# Editing an antibody Fv against a bacterial SnoaL-like domain protein

Target sequence: MSDTSGQTVNRFLNALHAKDVPAALEQVSENAQITVFPMQIRKGPKLVIDTLLTDIVRAFPDVLITVRNVISVGNVAVAEFKLEGTQSADFLGAINQEKHLDLDTAWRFTVEAGAITGIDAYWCQNQLYRRLAIKRQDHVTIV

Starting Fv, numbered sequentially along each chain: VH: EVQLVESGGGLVQPGKSLKLSCEASGFSFIDYWMHWVRQAPGRGLESVAYISDYGNKKKYADAVKGRFTVSRDNAKNLLFLQMNILKSEDTAMYYCARGSLKIQYWGQGTMVTVSS VL: DIQMTQSPSSLPASLGDRVTINCQASQDSGNLLNWYQQKPGKAPKLLIYYARRLADGVPSRFSGSGSGRDSSFTISSLESEDIGSYYCQQVSDDSYTFGPGTKLEIK

Folding the sequences together gives this model.
Amino acid sequence: MSDTSGQTVNRFLNALHAKDVPAALEQVSENAQITVFPMQIRKGPKLVIDTLLTDIVRAFPDVLITVRNVISVGNVAVAEFKLEGTQSADFLGAINQEKHLDLDTAWRFTVEAGAITGIDAYWCQNQLYRRLAIKRQDHVTIV
Amino acid sequence: EVQLVESGGGLVQPGKSLKLSCEASGFSFIDYWMHWVRQAPGRGLESVAYISDYGNKKKYADAVKGRFTVSRDNAKNLLFLQMNILKSEDTAMYYCARGSLKIQYWGQGTMVTVSS
Amino acid sequence: DIQMTQSPSSLPASLGDRVTINCQASQDSGNLLNWYQQKPGKAPKLLIYYARRLADGVPSRFSGSGSGRDSSFTISSLESEDIGSYYCQQVSDDSYTFGPGTKLEIK
């Protein structure tokens, strides 16, 4: 039986929740295109998601992923989830101040032949900055 | 202040080995991916190798694959490049650099000359 | 392997000129293209990342544009301190590829 796009995405999110970055990356095609809008990266290679997941797990070793919804239509799935944890390393330019993060995010996945071929990640960068107590507002990137 | 200080360069004969070091300070070394980038005299920049923050991911330029090994000691804030079976075309200034999807901080480099 | 070209390879210009350097890649890499300045005898310095983002502390006379296979780098009004070589650099798959460089000289 072929996996649905939702089943593939659930395996990815479960691996990330287990902090198993290699297992999450196994769901991702070597030719995947990764867009992370808050980081202003567009159509990047698989290395983009490798870097992001590695940084999440290292900076938040207690990370809790709460999936709110997975909406699947054909080869596309959108996962809405929350990332929570206590910062223990620098993360995305935020110096470690041991703050608690709760970040709402939505990731749009494209799945082909049981593998993720696209990820578009969305979150509010201002939510991230506020939670991690970033005080240099002149470093906020404006598009 | 971020500082990267390379050492271990020098004159070496073809076929021999050399180990470069880079001492990092002014930032949490374990949190960052690291690179070696080289520049032959009068030539452009060439990526040589990179290593992830925990060292579980390493990549090499085709020209050095199988001969060079990148490694790191996160407890001592050291980055290494072991260069085996050196060739004249490996003659270059070798830079230690910090970054992942952009290379933001660079050392001043250490010169490696491979000549008989 | 990704091939990159830069044009021109050498660029003599006068103070106050608008300077444009082009970078072309054999494959589309999205916007993961960075620009570096290397002054004579110095280490490279990041100027522009992700095609058009200005690095911290970089003067606003520097800018970048483009994406995919074609990118450009512009100095709006050349200053004497801008002498040096300029490199584009693309991130694609597991590869970091630099362009061959453009040497900028004051006439």

All structures and binding outcomes here are computed predictions, and none has been checked by experiment.

## Round 1: VH D53E

VH Asp53, in CDR-H2, packs against target Arg58 and forms a salt bridge with it, while lying near the like charge of target Asp55. Glutamate leaves predicted binding about the same, so the starting design remains the current lead. The longer side chain loses Arg58 and stays near Asp55, which suggests that this salt bridge is dispensable.

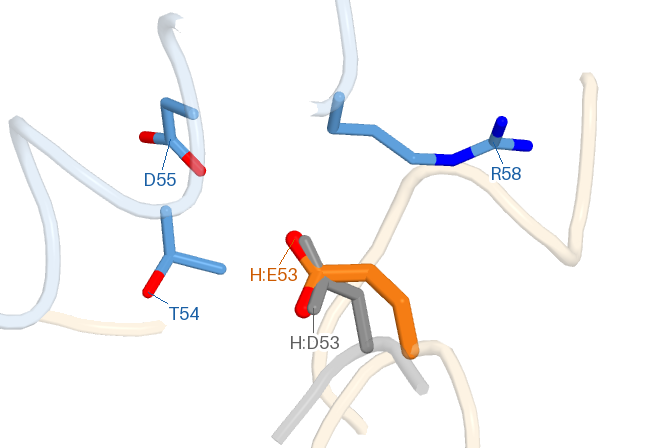
VH D53E beside target Thr54, Asp55 and Arg58, with the old side chain gray, the new one orange and target residues blue. The close-ups each come from a single predicted structure, whose polar contacts are dashed; the text goes by what most predictions agree on, which may be fewer bonds.

## Round 2: VH Y32S

VH Tyr32, in CDR-H1, hydrogen-bonds to target Asp90. With serine, predicted binding is essentially unchanged, and the edit is not kept. Ser32 finds no lasting partner, while VH Asp31 gains packing on target Arg58. The bond to Asp90 appears to contribute little.

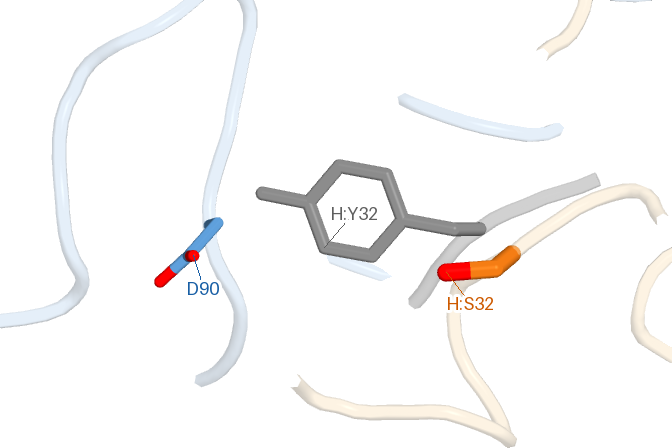
VH Y32S near target Asp90.

## Round 3: VH D53M + VL L32F + VL Y50N

VH Asp53 pairs with target Arg58. VL Leu32 (CDR-L1) rests on target Ile41 and Pro45, and VL Tyr50 (CDR-L2) also covers Ile41. The combination is predicted to weaken binding greatly and is discarded. No reliable pose emerges, so new contacts cannot be assigned. Enlarging one partner of Ile41 while shrinking the other may spoil a hydrophobic fit.

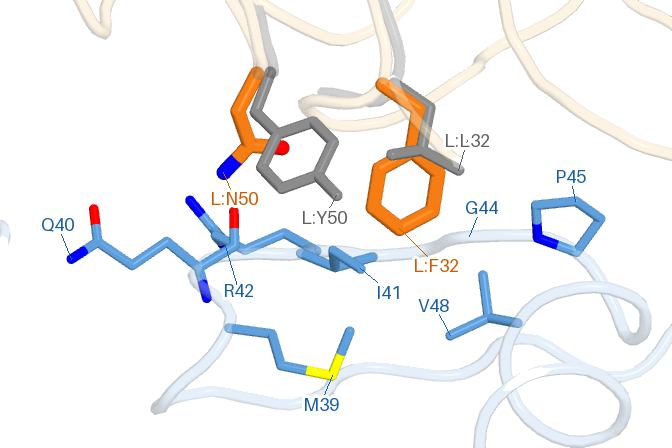
VL L32F + VL Y50N overlaid on the lead's pose, near target Gln40, Ile41, Pro45 and Val48.

## Round 4: VL G30I + VL L32Y + VL Y50N

VL Gly30, in CDR-L1, grazes target Arg42 and Lys43, while VL Leu32 and Tyr50 share target Ile41. Predicted binding weakens sharply, and the current lead stands. The placement of the Fv is again too uncertain to interpret. Both this round and the previous one remove Tyr50 and put a ring at VL position 32, making these changes plausible but inseparable causes.

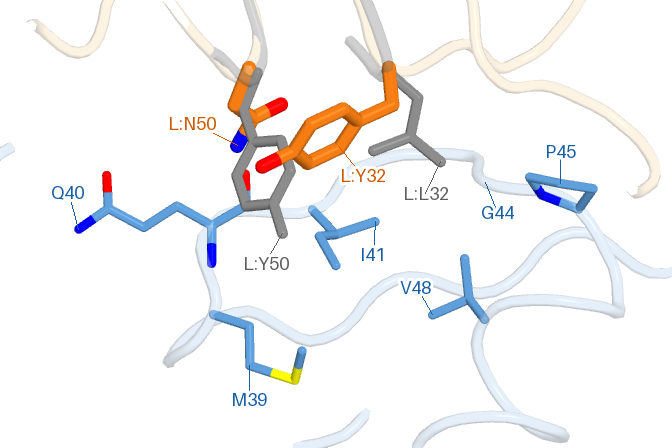
VL L32Y + VL Y50N overlaid on the lead's pose, near target Gln40, Ile41, Pro45 and Val48.

## Round 5: VH D31Y + VL R53K + VL D93A

VH Asp31 (CDR-H1) forms a salt bridge with target Arg58, packs on Ala89 and bonds to the backbone of Asp90, close to that residue's negative charge. VL Arg53 (CDR-L2) packs against and hydrogen-bonds to target Gln40, and VL Asp93 (CDR-L3) brushes target Glu30, Pro45 and Leu47.

Together the edits are predicted to strengthen binding, and the variant becomes the current lead. VH Tyr31 packs on Arg58, VL Lys53 keeps only the packing on Gln40, and VL Ala93 remains peripheral. VH Ser100 gains a hydrogen bond to target Thr51, while VH Ile30 and Tyr54 release Arg58. Removing acids from beside target Asp90 and Glu30 may ease repulsion, though no single edit can be credited.

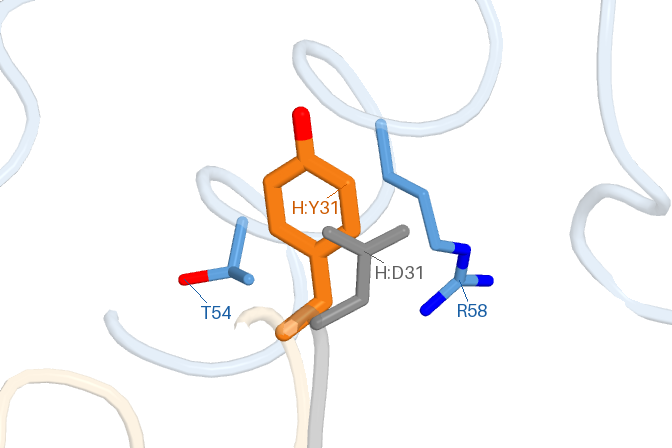
VH D31Y near target Thr54 and Arg58, with the earlier binder overlaid on the variant's pose.

## Round 6: VH W33Y

VH Trp33, in CDR-H1, packs on Leu47 in a target helix. Tyrosine is predicted to strengthen binding and joins the current lead. It retains Leu47 and adds a hydrogen bond to target Asp50, which loses its salt bridge with VH Lys57. Elsewhere, VL Asp28 pairs with target Lys43. A ring tipped with a hydroxyl probably suits this spot, where a hydrophobic side chain adjoins an acid.

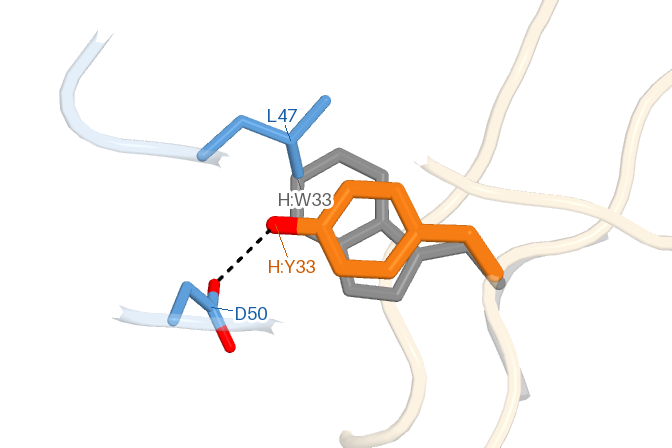
VH W33Y beside target Leu47 and Asp50.

## Round 7: VL A51V

VL Ala51, in CDR-L2, has no persistent contact with the target. Valine makes little difference to predicted binding and is not adopted. It does not reach the target either. The salt bridge between VL Asp28 and target Lys43 disappears, so that pairing seems to matter little.

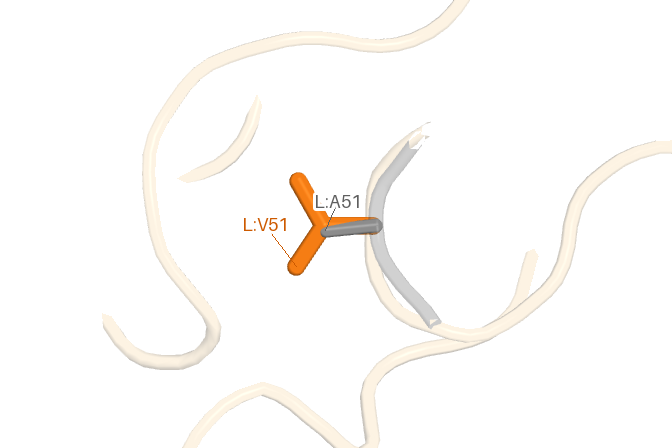
VL A51V, with no target residue close enough to show.

## Round 8: VL G30Q

VL Gly30 lies lightly against Arg42 and Lys43 in a target loop. Glutamine is predicted to weaken binding and is set aside. It packs on Arg42, but neighboring VL Asn31 loses its packing on target Ile41 and its backbone-to-backbone bond with Arg42, and the VL Asp28 salt bridge opens. The added bulk may disturb how the two loops meet.

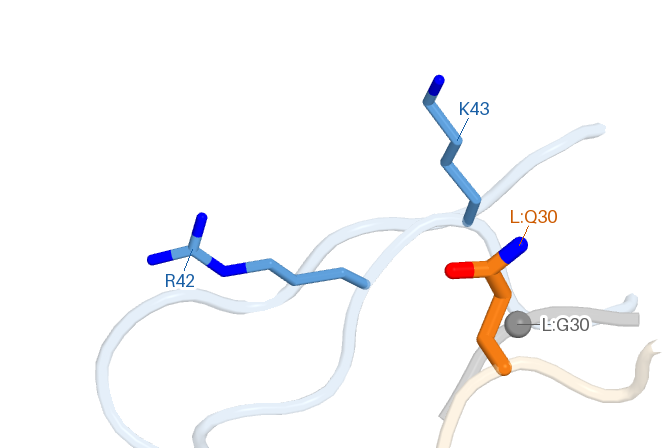
VL G30Q beside target Arg42 and Lys43.

## Round 9: VL G30S

The same glycine, at the edge of target Arg42 and Lys43, now becomes serine. Predicted binding holds level, and the current lead keeps glycine. Serine skims the target from Arg42 to Pro45. The VL Asp28 salt bridge is lost, as are VL Asn31's packing on Arg42 and backbone-to-backbone bond with it, but Asn31 stays on Ile41. The broken bonds alone therefore seem insufficient to explain glutamine's result, and size may matter more.

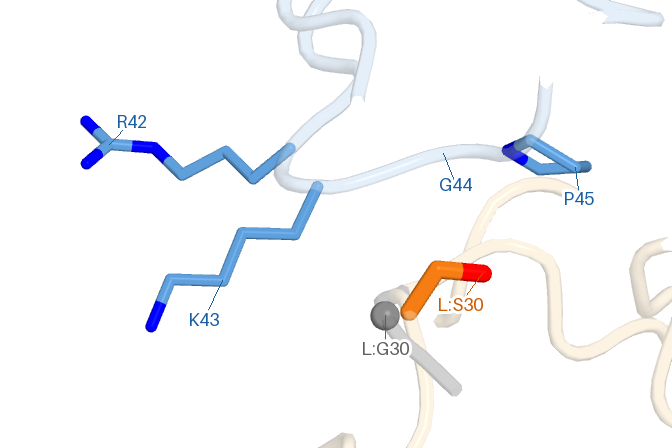
VL G30S beside target Arg42, Lys43, Gly44 and Pro45.

## Round 10: VH Y31H + VH Y32F + VL S29N

In the current lead, VH Tyr31 packs on target Thr54 and Arg58, and VH Tyr32 now packs on and hydrogen-bonds to Arg58. VL Ser29 (CDR-L1) only grazes target Lys43. This set is predicted to weaken binding and is dropped. Both new rings still meet Arg58, but His31 misses Thr54 and Phe32 lacks the bonding hydroxyl, while VL Asn29 stays marginal. Either loss on VH could contribute.

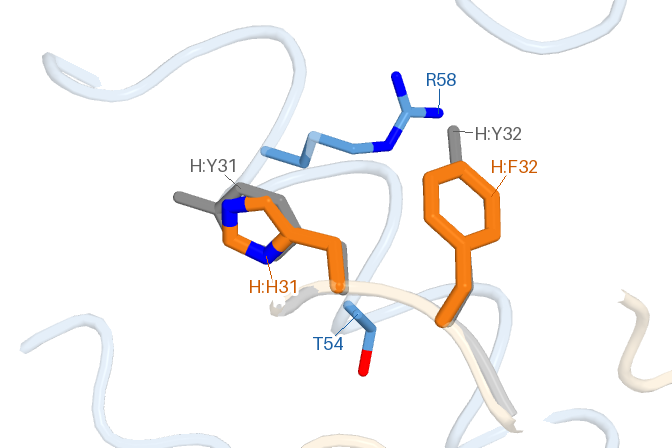
VH Y31H + VH Y32F near target Thr54 and Arg58.

## Round 11: VH Y32M + VH S100K + VL G30S

VH Tyr32 holds target Arg58, VH Ser100 (CDR-H3) bonds to target Thr51, and VL Gly30 borders target Arg42 and Lys43. Predicted binding weakens, leaving the current lead in place. Met32 scarcely reaches Arg58, although Lys100 packs on target Leu47 and Thr51, pairs with Asp50 and bonds to Thr54. Since VL G30S alone is neutral, the VH edits are the likelier cause. Lysine's extra contacts may not repay its confinement or the lost tyrosine.

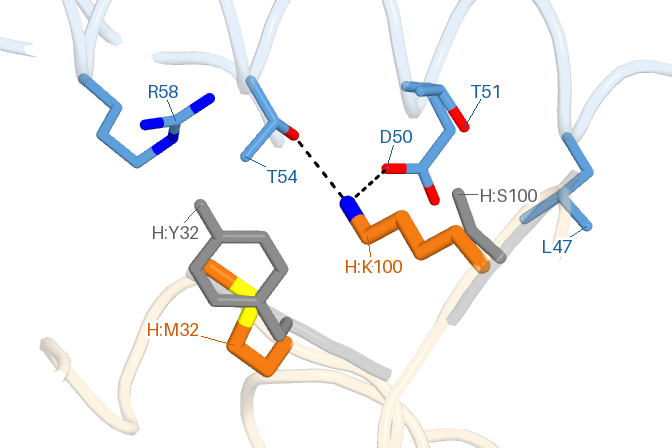
VH S100K + VH Y32M near target Leu47, Asp50, Thr51, Thr54 and Arg58.

## Round 12: VH Y31I + VH Y54N + VL Y50S

VH Tyr31 covers target Thr54 and Arg58, VH Tyr54 (CDR-H2) now rests on target Pro22, and VL Tyr50 lies on target Ile41. Replacing them is predicted to weaken binding severely, and the variant is abandoned. Ile31 hardly meets Arg58, Asn54 and Ser50 lose steady contact, and VH Ser100 no longer bonds to target Thr51. The smaller side chains probably cannot replace the rings' broad packing surfaces.

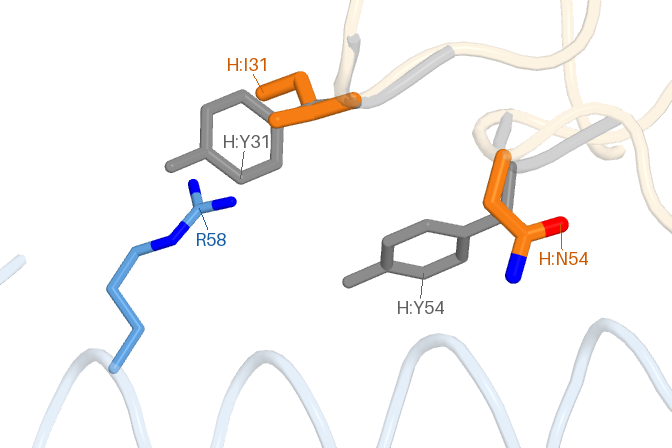
VH Y31I + VH Y54N near target Arg58, with the earlier binder overlaid on the variant's pose.

## Round 13: VH Y33R + VL K53Y + VL S92M

VH Tyr33 engages target Leu47 and Asp50, VL Lys53 packs on target Gln40, and VL Ser92 (CDR-L3) brushes target Pro45. These edits are predicted to weaken binding greatly and are not retained. Arg33 forms a salt bridge with Asp50 but gives up Leu47, Tyr53 packs on and bonds to Gln40, and Met92 finds no partner. VL Asn31 also leaves target Ile41. The new polar bonds may be a poor exchange for hydrophobic packing.

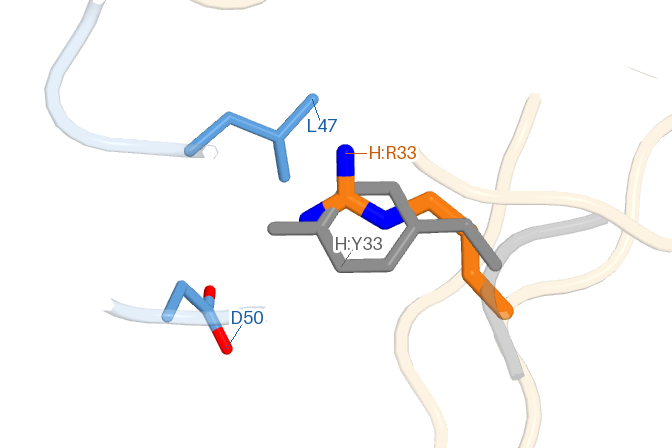
VH Y33R beside target Leu47 and Asp50.

## Round 14: VH Y33H + VL L32I + VL Y96N

VH Tyr33 spans target Leu47 and Asp50, VL Leu32 sits on target Ile41 and Pro45, and VL Tyr96 (CDR-L3) lightly touches Leu47. The variant is predicted to weaken binding, so the current lead stays. Ile32 keeps leucine's partners and adds target Val48, but His33 makes only glancing contact and Asn96 none that lasts. Thinner coverage of Leu47 and the lost bond to Asp50 are plausible reasons.

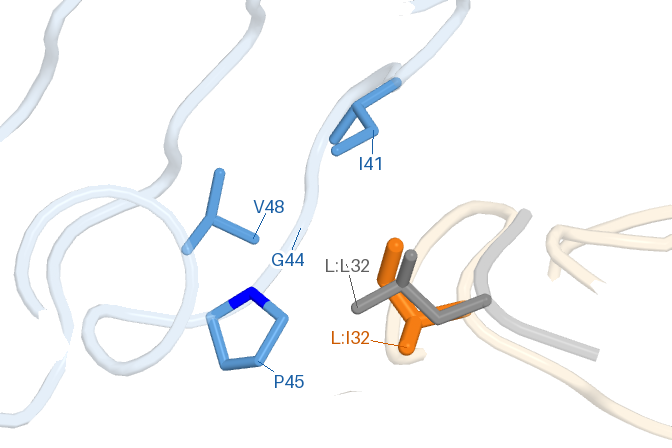
VL L32I near target Ile41, Gly44, Pro45 and Val48.

## Round 15: VH Y32E + VH D53T + VH L101F

VH Tyr32 contacts target Arg58, VH Asp53 now lies near the like charge of target Asp50, and VH Leu101 (CDR-H3) packs on target Leu47, Val48 and Thr51. Predicted binding weakens, and these edits are left out. Glu32 fails to pair with Arg58, and Thr53 only skirts Asp50 and Thr54. Phe101 extends its packing to target Met39 and Ile41, while VL Leu32 slips off Pro45. The missing tyrosine or crowding by phenylalanine could be responsible.

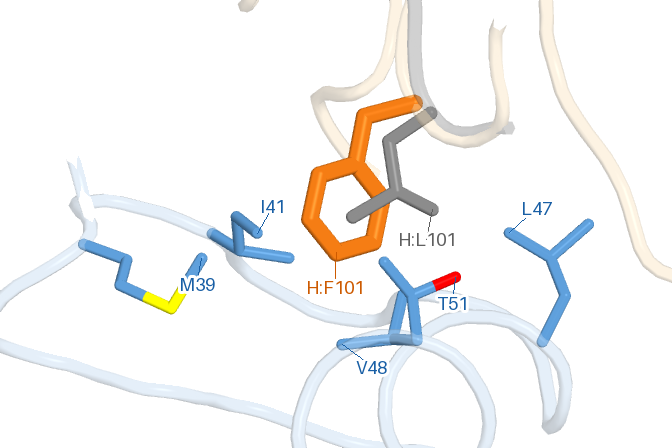
VH L101F among target Met39, Ile41, Leu47, Val48 and Thr51.

## The resulting design

The best design is the lead from round 6, carrying VH D31Y + VH W33Y + VL R53K + VL D93A. It has a confidently modelled interface and is predicted to bind far more strongly than the starting Fv.

Final sequence: VH: EVQLVESGGGLVQPGKSLKLSCEASGFSFIYYYMHWVRQAPGRGLESVAYISDYGNKKKYADAVKGRFTVSRDNAKNLLFLQMNILKSEDTAMYYCARGSLKIQYWGQGTMVTVSS VL: DIQMTQSPSSLPASLGDRVTINCQASQDSGNLLNWYQQKPGKAPKLLIYYARKLADGVPSRFSGSGSGRDSSFTISSLESEDIGSYYCQQVSADSYTFGPGTKLEIK

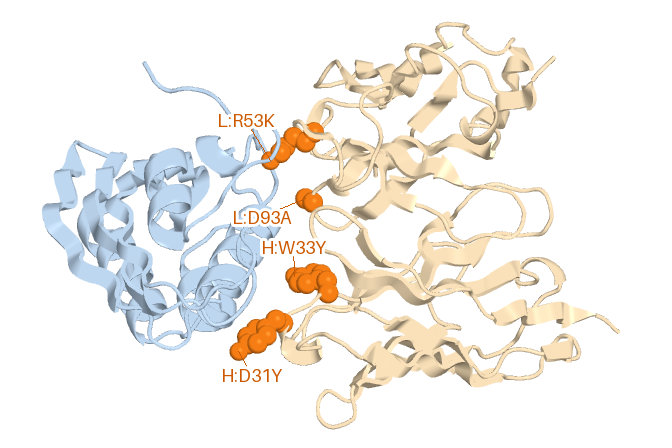
The final complex, with the target pale blue, the binder pale orange and side chains that differ from the start as orange spheres.

## What the target asks of a binder

Along the target helix from Leu47 to Arg58, the predictions favor aromatic packing combined with neutral hydrogen bonds. Tyrosine at VH 33, serving both Leu47 and Asp50, is the only improvement isolated by a single edit. Tyrosines at VH 31 and 32 meet Arg58, the small hydroxyl of VH Ser100 bonds to Thr51, and aliphatic VH Leu101 covers Leu47 and Val48.

On the target loop from Gln40 to Pro45, they favor enclosing Ile41 with VL Asn31, an aliphatic residue at VL 32 and the ring of VL Tyr50, with glycine or serine at VL 30. Every variant lacking Tyr50 is predicted to bind much more weakly, although each carries other edits too.

The predictions argue against bulk at VL 30 and, more tentatively, against rings at VL 32, acids at VH 31 and VL 93, and trading the interface tyrosines for salt bridges.